Engineer: A phenylalanine, one of four in a largely helical patch, marks our site on the HigA family addiction module antidote protein from Desulfovibrionaceae. The binder is a nanobody, numbered sequentially rather than by an antibody scheme.

The target sequence is MADFTPIHPGEVLLKDFIEPLEVSHDKLAADLCTSEQHMGEIITGNRSITVETAMRLASFFGTSPQFWLNMQHQYDLVVFQKNNGGNGC

The starting nanobody is QVQLQESGGGLVQAGGSLRLSCAASGSSISGKIVGWYRQAPGKLRELVAAILNADTILYADSVKGRFTISRDNAKNTVYLQMNSLKAEDTAVYYCNALLTTDYSPNRYWGQGTQVTVSS

Modelled complex:
């Protein structure tokens, strides 16, 4: 019960922001100053949210940049632990 | 404890107007994402309007030009002004707030208010 499935911040972006607000992917990519392909990689968990992306998401959605960066850091920590079997070293 | 309370629903004739209120308690909604959704019987809940910060407002295509969302930070309240109402606007209207921390999204729903548009 204490072990959680890691959630990429891109999944939170999709499920808690894009879908409920019906924001178009092409409009959001433009506002993030990025391509739809790059944004798609973030949403699917195949690309990290950088400081620049976090700042732009915060401006567009009215969050803090820390909201995005903290979730990315937590995701990275959990993935490291799972990939290394809790790292016995 | 965060709570959202909708009010202002009721029965109104087609072509008429109604203003819904969503009053928040337990947290400030200033600068936060607040949305209005509606659900008619037998249909999926749909977005009507949302306000993210003072400069970003989103509307469903079906209500553009007729509905206006606004926020009064002093009253911790979001409004939905509904003009030129049509029978298809009949639904239960729900207020929703997404209150992010630096670590997680927290989504809150109101209880809903009925809007009925008669011809």
């Amino acid at each position: 019960m204490a072990d959680f499935t890691p959630i990429h911040p891109g999944e939170v972006l999709l499920k808690d922001f894009i879908e409920p607000l019906e924001v178009s992917h092409d409009k959001l990519a433009a506002d993030l100053c990025t391509s739809e392909q790059h944004m798609g990689e973030i949403i699917t968990g195949n690309r990290s949210i950088t400081v620049e992306t976090a700042m732009r998401l915060a401006s567009f959605f009215g969050t803090s940049p820390q909201f995005w960066l903290n979730m990315q850091h937590q995701y990275d920590l959990v993935v490291f632990q799972k990939n290394n079997g809790g790292n016995g070293c | 404890q965060v709570q959202l309370q909708e009010s202002g629903g009721g029965l109104v004739q087609a072509g008429g107007s109604l203003r819904l209120s969503c009053a928040a308690s337990g947290s400030s909604i200033s600068g936060k994402i607040v949305g209005w959704y509606r659900q008619a019987p037998g249909k999926l809940r749909e977005l009507v309007a949302a306000i993210l910060n003072a400069d970003t407002i989103l509307y469903a295509d079906s209500v553009k030009g007729r509905f206006t969302i606004s926020r009064d930070n002093a009253k911790n309240t979001v409004y939905l002004q509904m003009n030129s109402l049509k029978a298809e606007d009949t639904a239960v209207y729900y207020c929703n707030a997404l209150l992010t921390t630096d670590y997680s999204p927290n989504r809150y729903w109101g209880q809903g208010t009925q809007v009925t548009v008669s011809s």

How do they meet?

Analyst: Every structure and outcome we discuss is computed, not measured. The nanobody's I33, L52 and L98 together cover the target's F17, L21, F60 and F61. Its framework residues Y37 and L47 lie against target P20 to E22, and CDR3 reaches target D16, F67 and N70.

Engineer: What happens with I to L at position 33 in CDR1, plus N to Y at position 53 in CDR2?

Analyst: The mutant is predicted to bind far worse than the start, our initial reference. I33 rests on target F17, L21 and F61, and N53 hydrogen bonds to the backbone of target S59. Altered branching or a bulky ring could disturb these, but no reliable pose emerges to show which.

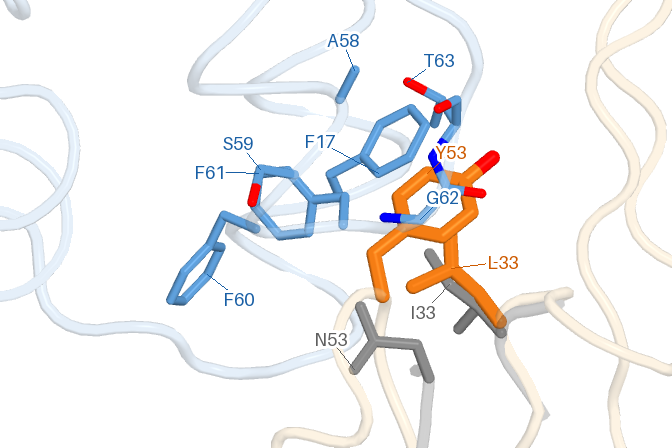
I to L at position 33 and N to Y at position 53, overlaid on the earlier pose near target F17, S59 and F61, with old side chains gray, new ones orange and target residues blue. These views use one predicted model apiece and draw its polar contacts as dashes; the description keeps to bonds found in a majority of the models.

Engineer: And N to T at position 53 alone?

Analyst: Predicted affinity decreases sharply, and the binding mode is uncertain. Threonine is polar but shorter and branched, so it may miss the backbone of target S59 that asparagine reaches.

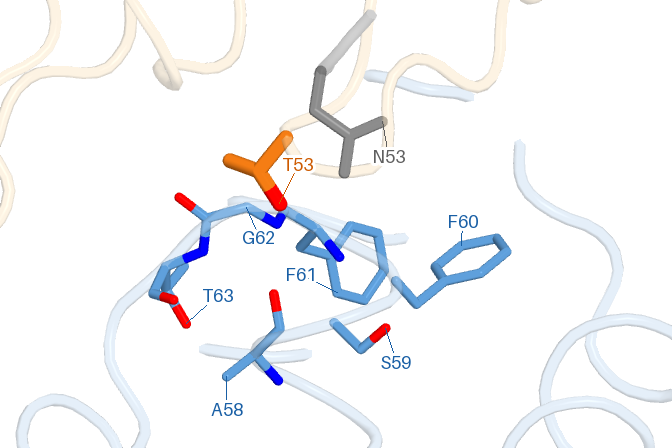
N to T at position 53, overlaid on the earlier pose near target S59 and F60.

Engineer: What about T to V at position 100, in CDR3?

Analyst: It scores level with the reference and is not kept. Valine retains the contact with target F67 but loses T63, while the binder's D102 leaves target Q66. The two side chains have similar shapes, so the hydroxyl seems dispensable.

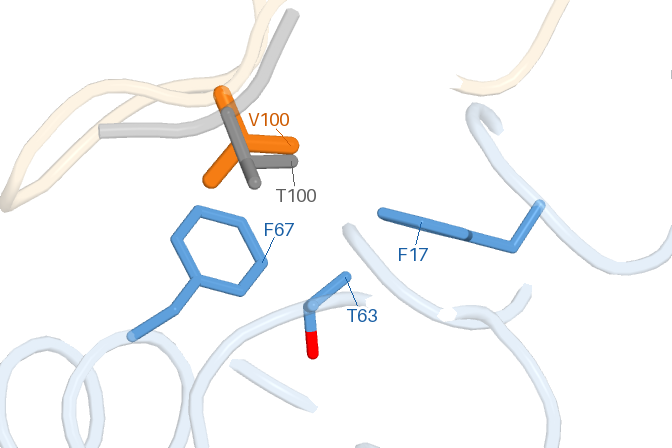
T to V at position 100, beside target F17, T63 and F67.

Engineer: Take Y to P at position 103 with P to K at position 105, both in CDR3.

Analyst: That is predicted to destabilize the complex severely. In the reference, Y103 leans on target N70, and P105 on target D16 and F67. The mutant cannot be placed with confidence. Moving a proline changes where the backbone is constrained, which may reshape the loop.

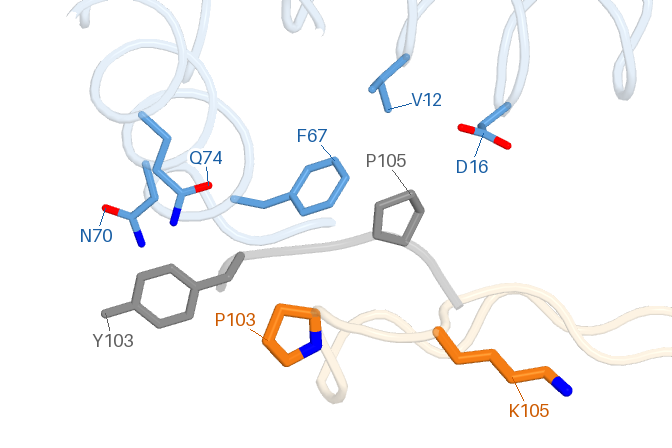
Y to P at position 103 and P to K at position 105, overlaid on the earlier pose near target D16, F67 and N70.

Engineer: How about T to R at position 56 in CDR2, with T to N at position 101?

Analyst: This mutant is predicted to bind better and becomes the reference. T56 only grazes target F60, whereas arginine lies against it, hydrogen bonds to its backbone and forms a salt bridge with target D31. Position 101 just brushes target F67 either way. The long, positive arginine is the likelier cause, though the edits are not tested separately.

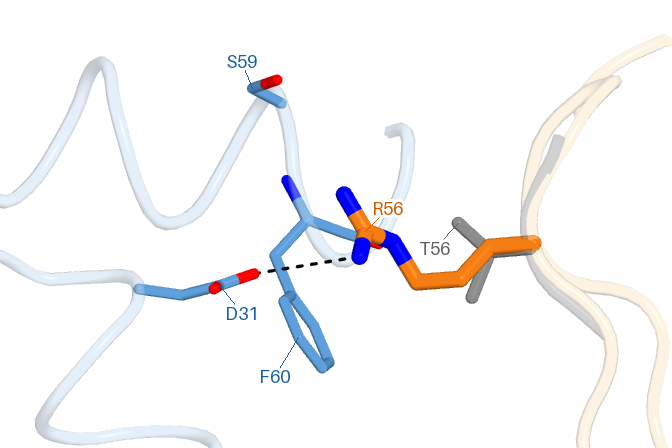
T to R at position 56, beside target D31, S59 and F60.

Engineer: What comes of S to W at position 104 and R to F at position 107, in CDR3?

Analyst: The pair is expected to reduce affinity greatly. R107 hydrogen bonds to the backbone of target D16 and contacts P20, while phenylalanine, with no side-chain donor, merely rests on D16. Tryptophan, like serine, hardly meets target F67. The binder's L47 gains a backbone hydrogen bond to target E22, but R56 loses its bond to target F60. The lost polar contacts may outweigh the gain.

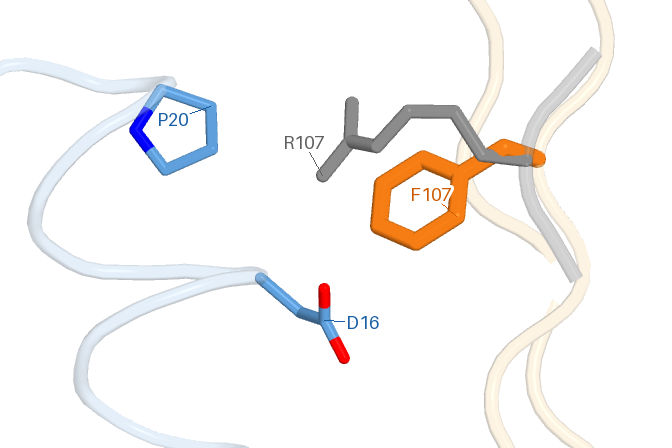
R to F at position 107, beside target D16 and P20.

Engineer: And I to Q at position 33 with L to A at position 98?

Analyst: It scores far below the reference, without a dependable pose. Both original side chains cover target F17, and I33 also meets L21 and F61. Making one polar and shortening the other probably leaves that hydrophobic patch poorly matched.

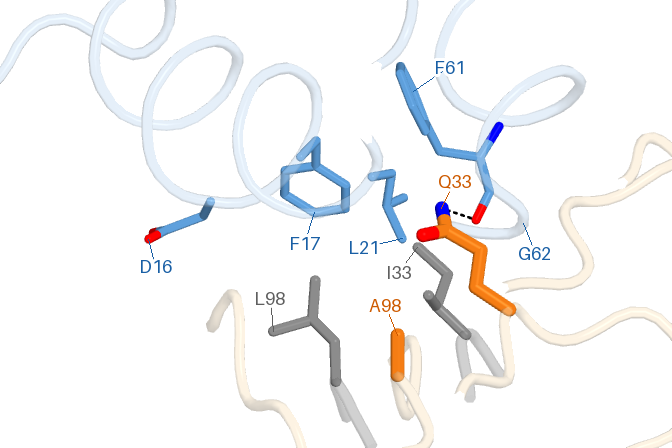
I to Q at position 33 and L to A at position 98, near target F17, L21 and F61.

Engineer: What does S to F at position 104 do?

Analyst: Predicted affinity increases, and this mutant becomes the reference. Both serine and phenylalanine only skim target F67, so the contacts do not explain the gain.

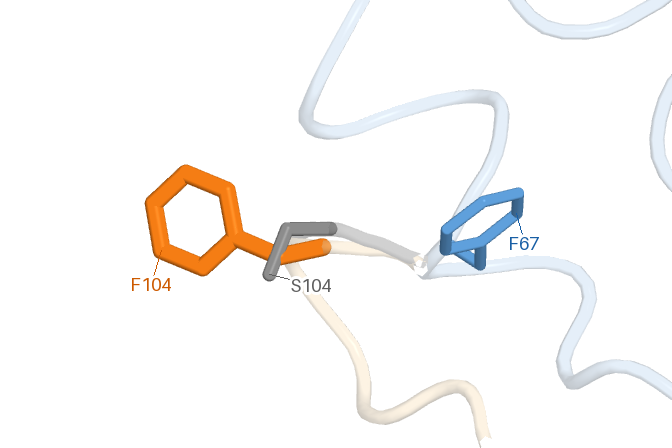
S to F at position 104, beside target F67.

Engineer: Consider R to W at position 56 with P to M at position 105.

Analyst: Predicted affinity is essentially unchanged, so the reference stays. Tryptophan keeps the backbone bond to target F60 and touches L21, but gives up the D31 salt bridge. Proline here contacts only target F67, while methionine adds V12, D16 and F17. Elsewhere, the binder's L52 trades target L21 for G62, I33 leaves target F17, and N53 loses its hydrogen bond. Gains and losses may cancel.

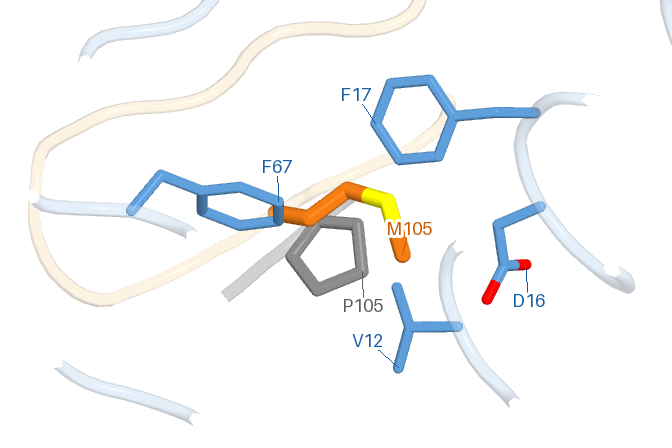
P to M at position 105, beside target V12, D16, F17 and F67.

Engineer: What about A to Y at position 50, in CDR2?

Analyst: It is predicted to destabilize the complex badly. The alanine sits at the edge of contact with target L21. No trustworthy pose results with tyrosine, perhaps because the ring has no room.

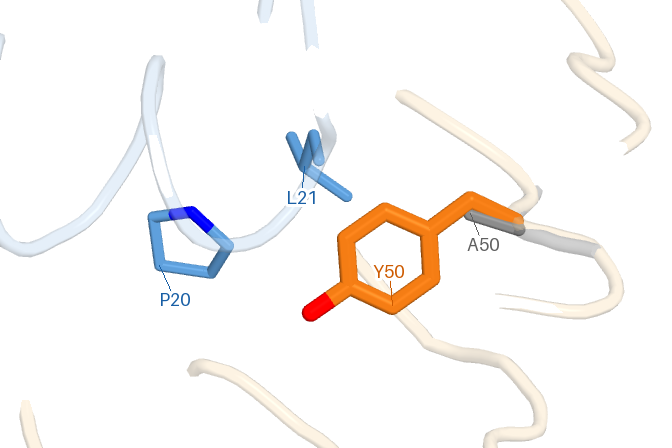
A to Y at position 50, overlaid on the earlier pose near target P20 and L21.

Engineer: And T to S at position 100 with D to I at position 102?

Analyst: That mutant is predicted to bind much worse. Serine still meets target F67, as threonine does. D102, however, hydrogen bonds to target S64, contacts Q66 and bonds through its backbone to N70, while isoleucine only grazes F67 and N70. Losing that polar network is the more plausible cause.

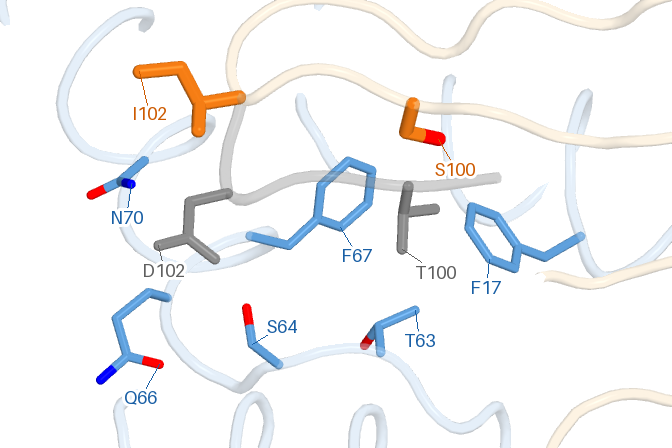
T to S at position 100 and D to I at position 102, near target S64, Q66, F67 and N70.

Engineer: How does Y to K at position 103 fare?

Analyst: It scores below the reference. Tyrosine lies against target N70, whereas lysine makes only glancing contact with F67, N70 and M71. The binder's P105 picks up target V12, but D102 loses target S64 and Q66. The ring may help hold its neighbour in position.

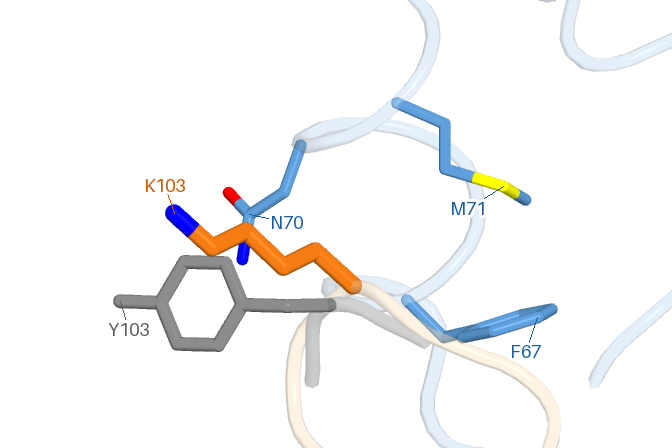
Y to K at position 103, beside target F67, N70 and M71.

Engineer: Suppose we take R to Q at position 56 and Y to E at position 103.

Analyst: Predicted affinity decreases steeply, and the placement is unreliable. Neutral glutamine cannot form a salt bridge with target D31, and glutamate lacks the ring that meets target N70. Either loss could contribute.

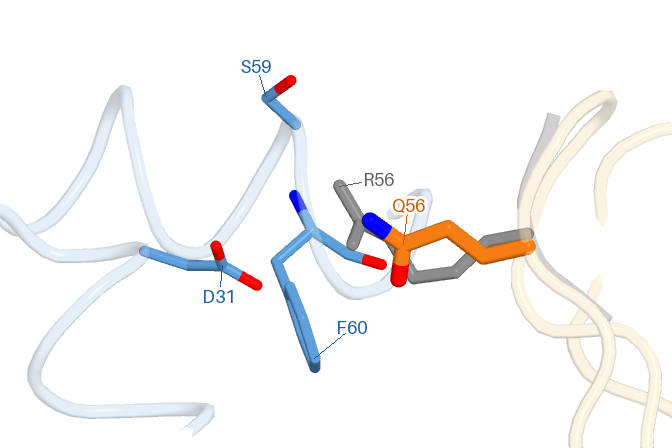
R to Q at position 56, overlaid on the earlier pose near target D31 and F60.

Engineer: And R to I at position 56 with N to T at position 101?

Analyst: This is expected to reduce affinity heavily, with no convincing pose. N101 scarcely contacts target S64 and F67, so suspicion falls on isoleucine, which offers neither a charge for target D31 nor a side-chain donor for the F60 backbone. That remains an inference.

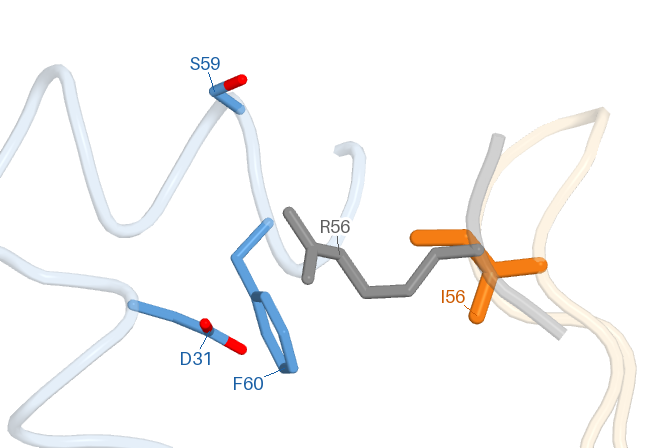
R to I at position 56, overlaid on the earlier pose near target D31 and F60.

Engineer: What of A to I at position 50?

Analyst: The mutant scores far below the reference, and its pose is unresolved. Isoleucine should suit the nearby target L21 chemically, so size is the likelier problem.

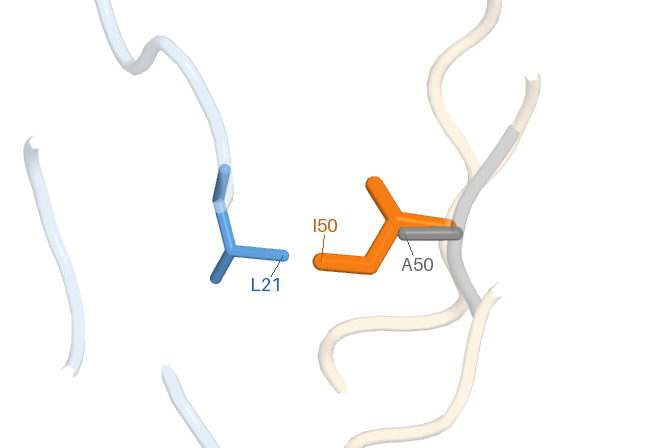
A to I at position 50, overlaid on the earlier pose near target L21.

Engineer: How about R to K at position 56 with R to Y at position 107?

Analyst: It is predicted to bind worse. Lysine keeps the salt bridge to target D31 and the contact with F60, but drops the backbone bond and sits near the like-charged target K27. Tyrosine preserves the hydrogen bond to target D16, resting there instead of on P20. The binder's N53 gains target G62, while L52 loses target L21. Charge alone may not replace arginine, though either edit could be responsible.

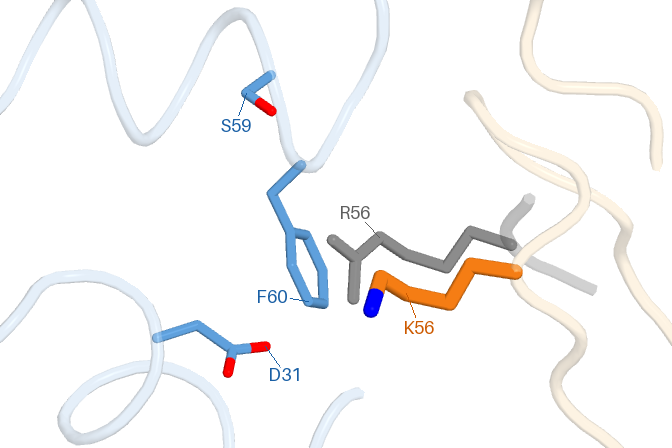
R to K at position 56, beside target D31, S59 and F60.

Engineer: And A to V at position 50?

Analyst: Predicted affinity decreases drastically, with no credible pose. Valine adds just two methyl groups, so together with tyrosine and isoleucine it suggests very little space around this alanine, beside target L21.

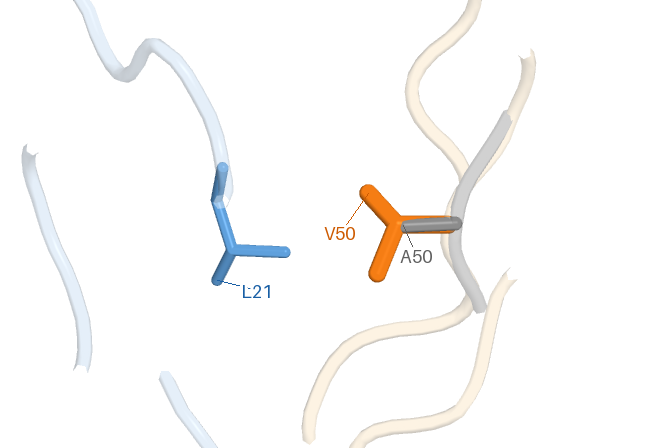
A to V at position 50, overlaid on the earlier pose near target L21.

Engineer: What happens with T to V at position 100 and P to Y at position 105?

Analyst: These edits are predicted to stabilize the complex, and both are kept. Each old residue contacts only target F67 in the reference. Valine adds target F17 and T63, while tyrosine adds target V12 and D16 and hydrogen bonds to D16. The binder's L47 also gains a backbone bond to target E22. Valine alone is neutral in the starting design, which points toward tyrosine, but the two may cooperate.

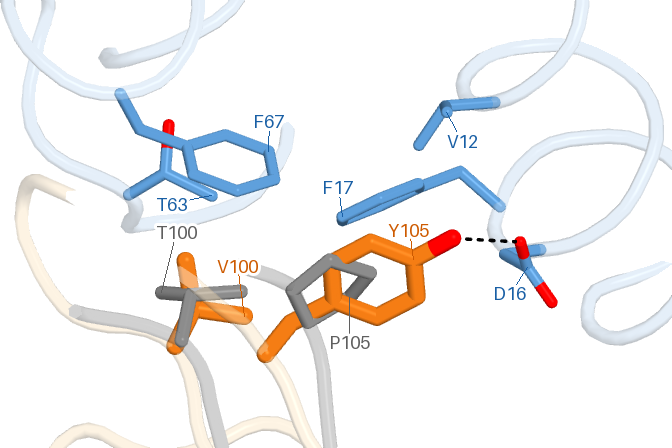
T to V at position 100 and P to Y at position 105, near target V12, D16, F17, T63 and F67.

Engineer: Which design is best overall?

Analyst: That last mutant, which carries R56, V100, N101, F104 and Y105. It is predicted to bind far better than the start, and its interface is modelled with confidence.

Its sequence is QVQLQESGGGLVQAGGSLRLSCAASGSSISGKIVGWYRQAPGKLRELVAAILNADRILYADSVKGRFTISRDNAKNTVYLQMNSLKAEDTAVYYCNALLVNDYFYNRYWGQGTQVTVSS

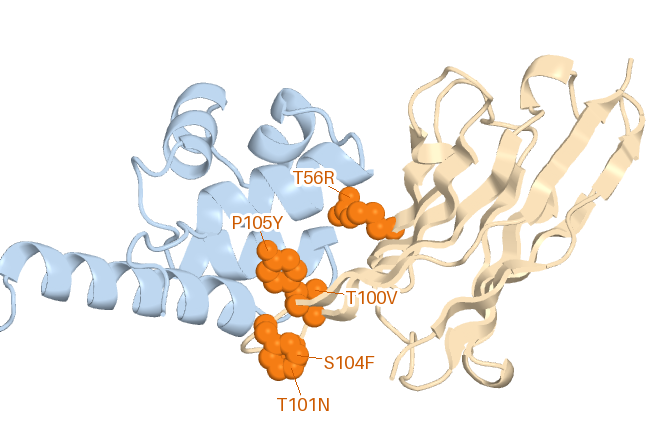
The whole final complex, with the target pale blue, the binder pale orange and side chains that differ from the start as orange spheres.

Engineer: So what does this target want from a binder?

Analyst: The predictions favor hydrophobic cover for target F17, L21, F60, F61 and F67, supplied by the binder's I33, L47, L52, L98 and V100. Around that, they favor well-placed polar groups: binder R56 for target D31 and F60, N53 for target S59, D102 for target S64 and N70, Y37 for target P20, and R107 for target D16. Aromatic rings suit CDR3, with Y103 against target N70, Y105 spanning target V12, D16 and F67, and F104 helping for unclear reasons.

The clearest things to avoid are enlarging the binder's A50, putting threonine at 53 and putting lysine at 103. Paired edits also argue, less directly, against weakening the hydrophobic cover at 33 and 98 or removing the hydrogen-bonding side chains at 56, 102 and 107.